# Designing a minibinder against TsaE

The target is the tRNA threonylcarbamoyladenosine biosynthesis protein TsaE from the Bacteroidota/Chlorobiota group, or possibly one domain of it.

Target sequence: MDVEIFLSTSPEQTQEFGENFALRLKPGDVVAFYGELGAGKTEFIKGICAGFRVEEIVSSPTFTVVNQYEGVSRKEKPVTIFHVDLYRINSVAELREVGFEELIEDQQGVKLVEWAEYAVALLPPNRYDIHFYSDDDADSNARRIEVMQVVSPQSAHAVP

Starting design, a 64-residue minibinder: QTEEDRSELAEILYEIAMILLEEGPDMSEEEIEELREEFRDKAKDYTEDGLFDSFFDLMLEAVR

Predicted complex (target, then binder):
């Protein structure tokens, strides 16, 4: 289990990384996004959605909390994508009202969770964590993107 | 309420979650309350105590 590091110098490059990353995702997968506003999380998600050939306009659902997109896998099967943004969540009750716990356990959709810091304890033990960092004083377009696949020790031995 | 406040709170909650996920099952009730008090103090400029405590309780429930 390794951390993969990607260095991006443009929104287009960030989207390209997301598009390529989509090839690794299966129905039911969870991807948690961490990092400050403007660090590239939404651009990466636009890339993922392009990889699934989503045709809807992809934008962060900051106000609605959850957006749902329909895409197609490389195997030509329908894929539902749940795009979650926890930025405005101000209570545990609000988190439960939007059905987050049920959503995160959904076996069919791909879940893309922005501001996952607010709910990381609820995330499944097998998931992807993607951390976004901006350079402090460097190039305004530079982003460091760290991708980790998180696995539970119990899951590491699970073979059907 | 501010963008910075939300970012700071996010970092604090993430740190708590990592501690509780790794060590929480082995912590005594006294150790858990010491952790809560420490982080409530760190979070007080970014969120209300009631909101902080509700997220803390959610995390405890998740690790138990």
């Amino acid at each position: 289990m390794d951390v993969e590091i990607f260095l991006s110098t443009s929104p287009e490059q960030t989207q390209e990384f997301g598009e390529n990353f989509a090839l690794r995702l299966k129905p039911g997968d969870v991807v948690a996004f961490y990092g400050e506003l403007g660090a590239g999380k939404t651009e990466f998600i636009k890339g993922i959605c392009a990889g699934f050939r989503v045709e809807e306009i992809v934008s962060s659902p900051t106000f609605t909390v959850v957006n749902q997109y329909e895409g197609v896998s490389r195997k030509e099967k329908p894929v539902t994508i749940f795009h979650v943004d926890l930025y405005r969540i101000n209570s545990v009750a609000e988190l439960r009202e939007v059905g987050f716990e049920e959503l995160i356990e959904d076996q069919q959709g791909v879940k893309l969770v922005e501001w996952a810091e607010y709910a990381v304890a609820l995330l499944p033990p097998n998931r992807y964590d993607i951390h976004f960092y901006s350079d402090d004083d460097a190039d305004s377009n530079a982003r460091r993107i760290e991708v980790m696949q998180v696995v539970s020790p119990q899951s590491a031995h699970a073979v059907p | 309420q501010t963008e910075e406040d939300r970012s700071e709170l996010a970092e604090i909650l993430y740190e708590i979650a990592m501690i509780l996920l790794e060590e929480g099952p082995d912590m005594s009730e006294e150790e858990i309350e010491e952790l809560r008090e420490e982080f409530r103090d760190k979070a007080k400029d970014y969120t209300e105590d009631g909101l902080f405590d509700s997220f803390f309780d959610l995390m405890l429930e998740a690790v138990r």

The site centers on the target's Trp115 and the helix from Glu117 to Leu122. Beside them lie a loop from Leu86 to Ser91, a helix carrying Val92, Leu95 and Arg96, and an edge formed by Tyr34, Glu36, Leu37 and His131. The binder meets this surface with helices 1 and 3.

All structures here are computed, and the effect of each change is inferred from a model's assessment of the interface rather than measured. Each trial is built on the running best and compared with it, beginning with the starting design.

## Around the target's Tyr87 and Tyr118

Trial 1 makes R6F and A10M, and the variant is expected to be a much weaker binder. In the starting design, the binder's Arg6 lies against the target's Tyr87 and Tyr118 and hydrogen-bonds to the backbone of Tyr87 and Ile89, as well as to Asn90 and Tyr118. A phenylalanine side chain cannot make such bonds, while methionine may crowd the space Ala10 occupies against the target's Trp115, Glu117 and Tyr118. The model cannot place the variant reliably, so both explanations are inferences.

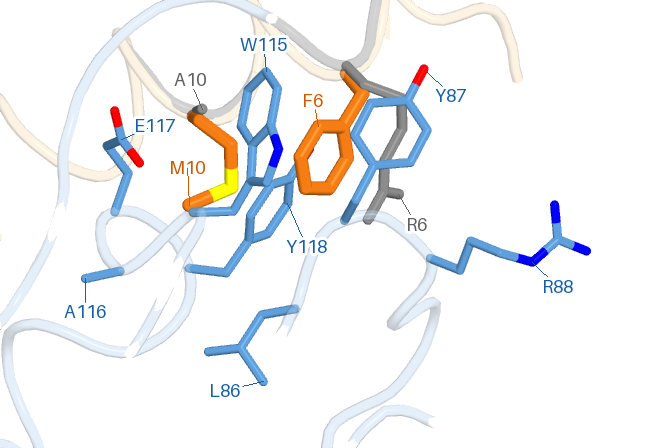
R6F and A10M laid onto the earlier pose near the target's Tyr87, Trp115, Glu117 and Tyr118, with old side chains gray, new ones orange and target residues blue. Throughout, dashed lines are the polar contacts of just the one model drawn; only those that persist from model to model count as bonds in the text.

Trial 2 combines R6V, S54W and M59L, which are computed to be highly unfavorable. Valine has neither arginine's reach nor its hydrogen-bond donors. On helix 3, a bulky tryptophan replaces a serine that only grazes the target's Val92, and a branched leucine replaces the methionine resting on the target's Ala121. With no dependable pose, the loss cannot be divided among them.

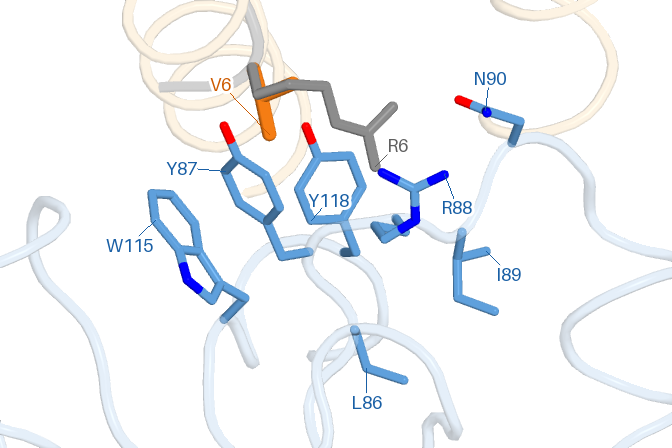
R6V laid onto the earlier pose, among the target's Tyr87, Ile89, Asn90 and Tyr118.

In trial 3, E3R and F55P make the design far less likely to bind, by the model. The binder's Glu3 touches the target's Leu37, and its Phe55 lies against the target's Tyr118. The new arrangement is uncertain, but proline removes that aromatic contact and may also distort helix 3, since it lacks a backbone NH.

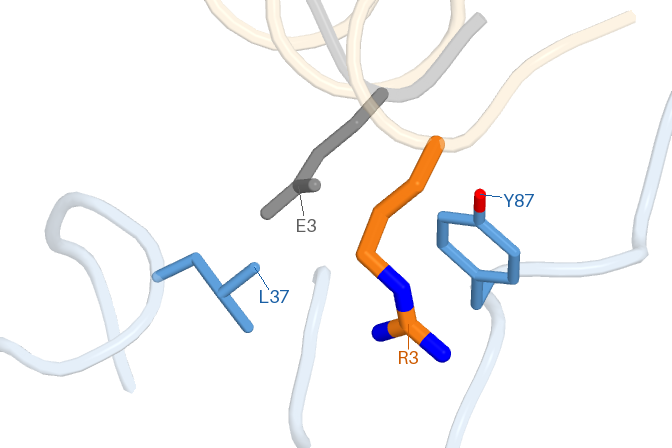
E3R beside the target's Leu37 and Tyr87.

Trial 4 pairs R6E with L13M, and a much weaker binder is expected. Glutamate cannot donate hydrogen bonds to the target's backbone carbonyls as arginine does. Methionine is a milder substitute for the binder's Leu13, which touches the target's Tyr118. Position 6 is the likelier cause, though the changes come together and the pose is unreliable.

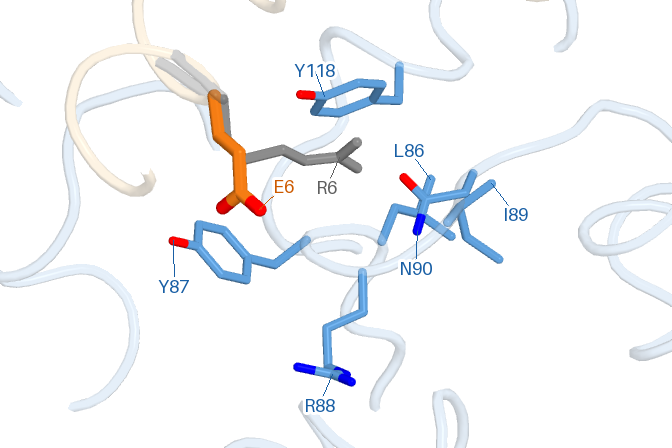
R6E laid onto the earlier pose, near the target's Tyr87, Ile89, Asn90 and Tyr118.

Trial 5, with E3K and F55A, is computed to be strongly unfavorable, and the model settles on no clear binding mode. Alanine suits a helix, so this result suggests that losing the ring beside the target's Tyr118 is costly even without a proline. However, trials 3 and 5 both put a positive charge near the target's Leu37, which could also contribute.

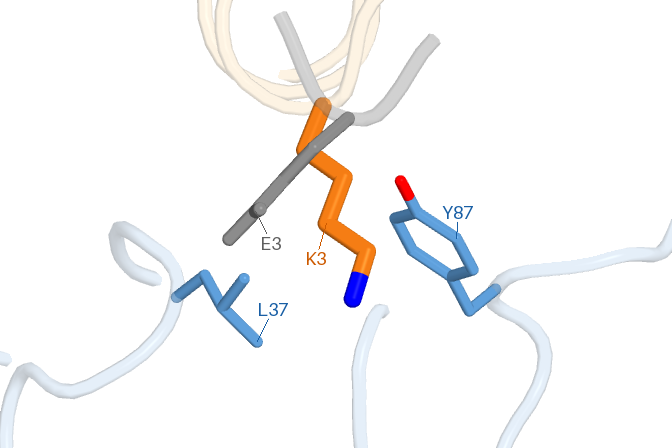
E3K next to the target's Leu37 and Tyr87.

Trial 6 introduces R6S and F55Y, leaving the design less likely to bind, by the model. The binder's Ser6 hydrogen-bonds to the target's Tyr87, touches Trp115 and keeps the main-chain bond to Tyr118, but no longer reaches Ile89 or Asn90. The binder's Tyr55 stays against Tyr118 and adds a hydrogen bond to the Ile89 backbone. These polar groups may replace part of what arginine supplies, which would explain a smaller loss than in the earlier trials.

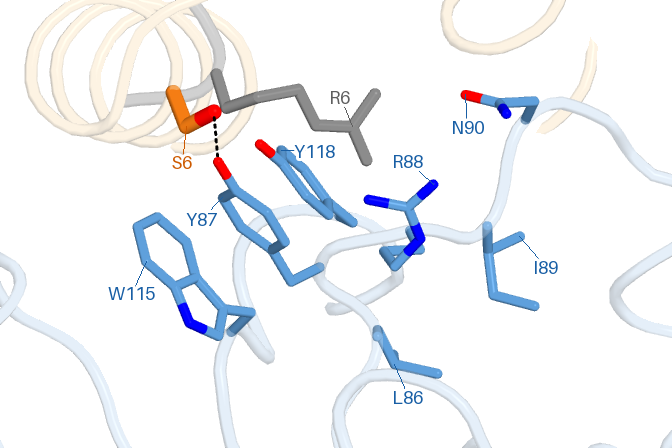
R6S with the target's Tyr87, Ile89, Asn90, Trp115 and Tyr118.

## The edge at the target's Glu36 and Leu37

Trial 7 makes E11K and P25K, and the result is expected to be a stronger binder. The binder's Glu11 sits near the target's Glu36, bringing negative charges together, whereas Lys11 lies along Glu36 and forms a salt bridge with it. Neither residue at position 25 has lasting contact with the target. Turning repulsion into attraction is the probable explanation, although it is not tested alone. Both changes enter the running best.

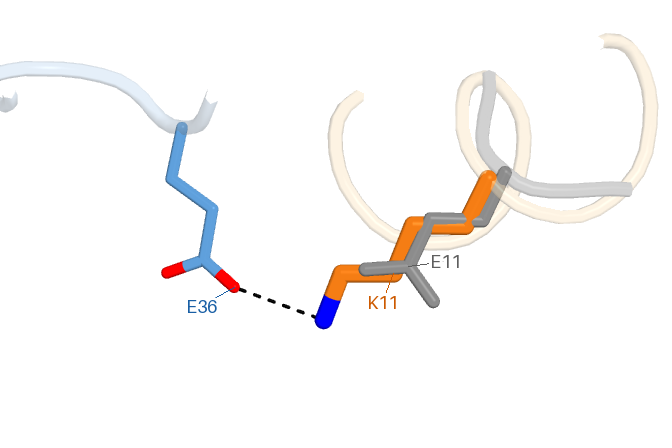
E11K and the target's Glu36.

In trial 8, S7I, K11Y and Y14L are computed to be very unfavorable. Isoleucine adds bulk where the binder's Ser7 meets the target's Trp115, and tyrosine gives up the salt bridge to Glu36. Leucine probably covers less than the binder's Tyr14, whose ring spans the target's Tyr34, Glu117, Val120 and His131. Any of these could matter, and the pose is too uncertain to distinguish them.

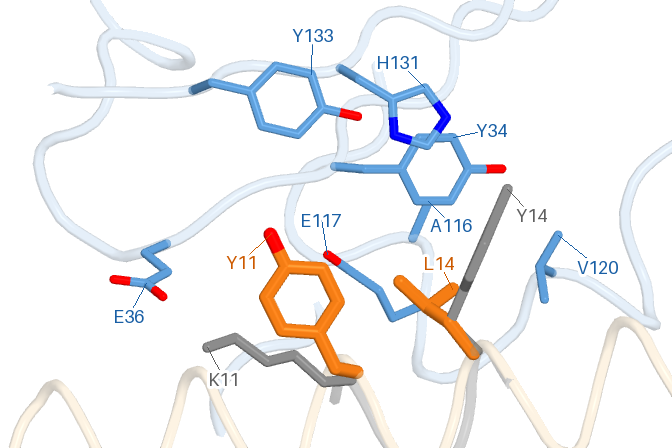
Y14L and K11Y laid onto the earlier pose, near the target's Tyr34, Glu36, Glu117, Val120 and His131.

With E3Y and L51T, trial 9 is more likely to bind, by the model. The binder's Tyr3 touches the target's Leu37 and Tyr87, as Glu3 does in the running best, but an aromatic ring plausibly suits these neighbors better than a charge. The binder's Thr51 keeps leucine's contact with the target's Asn90 and is a more polar partner for it. Elsewhere, the binder's Phe55 gains contact with the target's Asn90 and Ser91, and its Ala17 takes over from Met18 against the target's Val120. Both changes carry forward, with their separate contributions unknown.

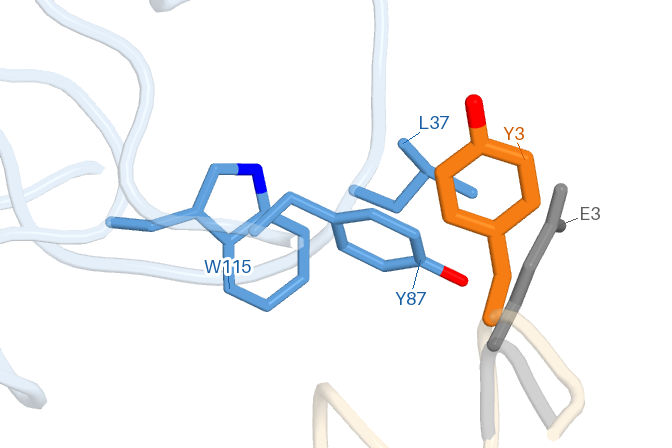
E3Y near the target's Leu37, Tyr87 and Trp115.

## The central face, from the target's loop to Trp115

Trial 10 brings R6K, S7A and L58E, and is expected to be a far weaker binder. The binder's Lys6 keeps most of arginine's contacts and touches the target's Trp115, but loses the side-chain hydrogen bond to Tyr118. Ala7 meets Trp115 just as serine does. The binder's Glu58 gains a salt bridge with the target's Arg96, yet sits close to the target's negatively charged Glu101 and against its nonpolar Val92, Ala121 and Leu122. That setting may cost more than the salt bridge returns, though lysine could share the blame.

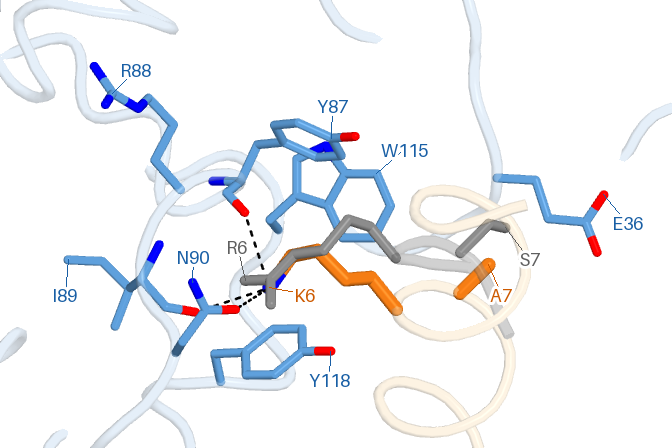
R6K and S7A near the target's Tyr87, Ile89, Asn90, Trp115 and Tyr118.

Trial 11 tests R6V with F55Q, a pair computed to be deeply unfavorable. Valine again removes the arginine's side-chain hydrogen bonds. Glutamine replaces a ring that now touches the target's Ile89, Asn90, Ser91 and Tyr118. The model finds no trustworthy placement, perhaps because both helices lose their hold on the same loop.

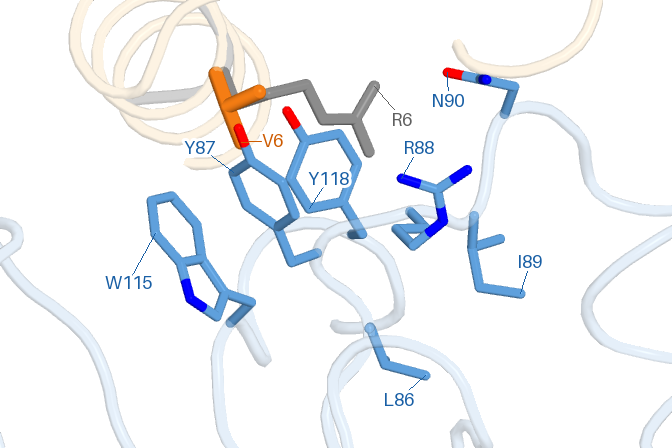
R6V laid onto the earlier pose, beside the target's Tyr87, Ile89, Asn90 and Tyr118.

A10L and A62V, in trial 12, leave the design much less likely to bind, by the model. Both enlarge a binder alanine: Ala10 against the target's Trp115, Glu117 and Tyr118, and Ala62 against its Ala121. The resulting pose is doubtful. Together with trial 1, this suggests little spare room at position 10, although valine could also crowd Ala121.

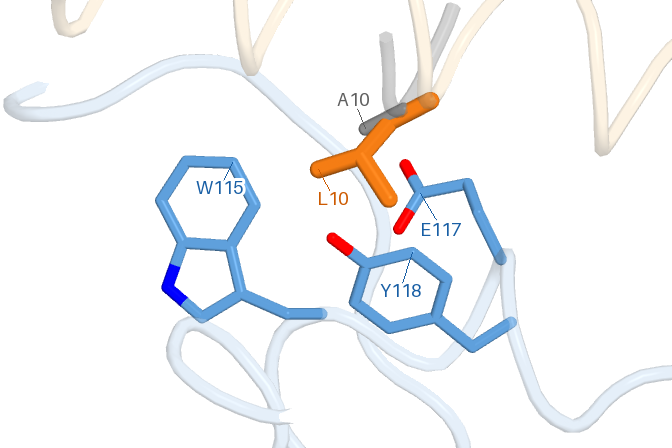
A10L among the target's Trp115, Glu117 and Tyr118.

Trial 13 makes Q1V and L13P, giving what is expected to be a much weaker binder. The binder's Gln1 only brushes the target's Asn90, while Leu13 rests on its Tyr118. No reliable complex emerges. Proline is the more plausible cause, as it may both shrink that contact and kink helix 1.

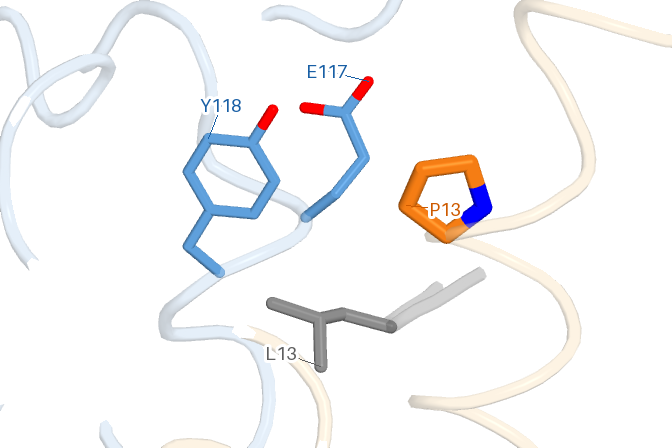
L13P beside the target's Glu117 and Tyr118.

## The patch at the target's Val92, Val120 and Ala121

In trial 14, F55W and L58V are computed to be roughly neutral. The binder's Trp55 keeps the target's Ile89, Ser91 and Tyr118, and trades Asn90 for Val92 and Leu95. The shorter Val58 still meets the target's Val92 and Leu122 but loses Ala121. Elsewhere, the binder's Tyr3 gains a hydrogen bond to the target's Glu36, and its Met18 replaces Ala17 against the target's Val120. Gains and losses may cancel, and neither change is kept.

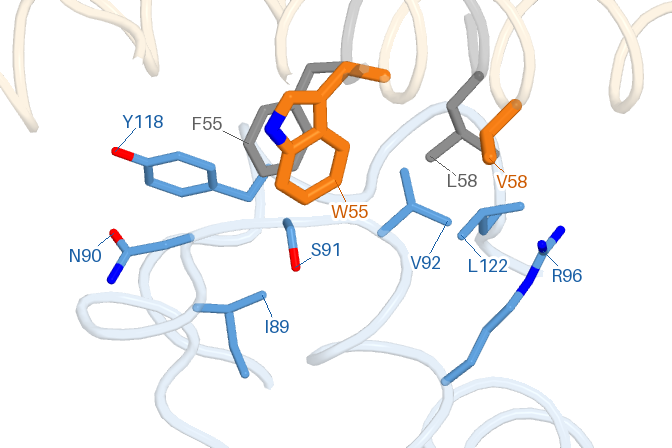
F55W and L58V near the target's Ile89, Ser91, Val92, Tyr118 and Leu122.

Trial 15 combines A17F and L21N, and the model finds it more likely to bind. The binder's Ala17 reaches only the target's Val120, while Phe17 covers Ala121 too. Position 21 stays away from the target with either residue. Wider coverage of a nonpolar surface is the likely benefit, and both changes join the running best.

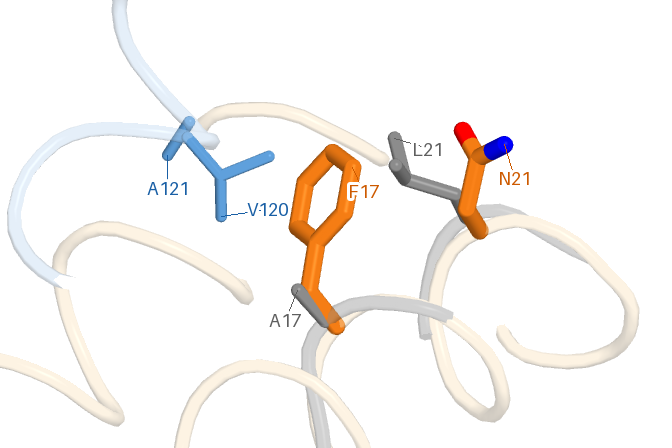
A17F and L21N, with the target's Val120 and Ala121.

Trial 16 makes L9F, F17W and L58M, and is expected to be a stronger binder. Each binder residue keeps its target partners: Phe9 meets Tyr118, Trp17 meets Val120 and Ala121, and Met58 meets Val92, Ala121 and Leu122. The contacts therefore do not explain the gain, though larger rings and a flexible methionine may fit these surfaces more closely. All three changes are kept.

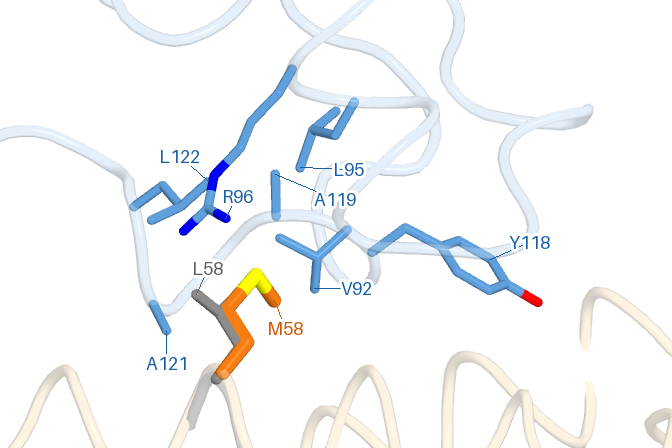
L58M among the target's Val92, Leu95, Tyr118, Ala121 and Leu122.

## The assembled interface

The design from trial 16 is the best overall. It has a confidently modelled interface and is expected to be a far stronger binder than the start. It carries E3Y, L9F, E11K, A17W, L21N, P25K, L51T and L58M.

Final sequence: QTYEDRSEFAKILYEIWMILNEEGKDMSEEEIEELREEFRDKAKDYTEDGTFDSFFDMMLEAVR

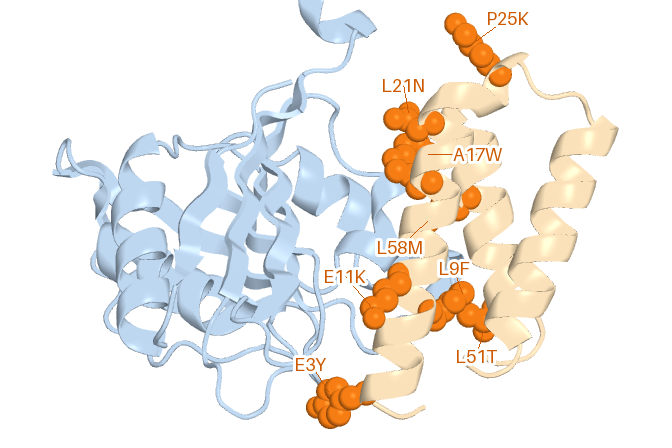
The final complex, with the target pale blue, the binder pale orange and side chains that differ from the start as orange spheres.

## What TsaE wants from a binder

Every trial changes several residues, so these preferences are inferred from combinations. At the center, the predictions favor arginine at binder position 6, hydrogen-bonding to the target's Tyr87, Ile89, Asn90 and Tyr118. Every variant that replaces it fares worse. They also favor small residues at binder positions 7 and 10 against the target's Trp115, with Phe9, Leu13 and an aromatic ring at 55 surrounding the target's Tyr118.

Toward the edges, they favor the binder's Lys11 opposite the target's Glu36, Tyr3 against the target's Leu37 and Tyr87, and Tyr14 across the target's Tyr34, Glu117, Val120 and His131. The target's Val120 and Ala121 appear to suit a large aromatic residue at binder position 17, and its Val92 and Leu122 a nonpolar one such as methionine at 58. In the final model, the binder's Thr51 and Ser54 add hydrogen bonds to the backbone of the target's Asn90 and Val92.

The predictions argue against proline within the contacting helices, extra bulk at binder position 10, loss of the ring at 55, and negative charge at 11 or 58.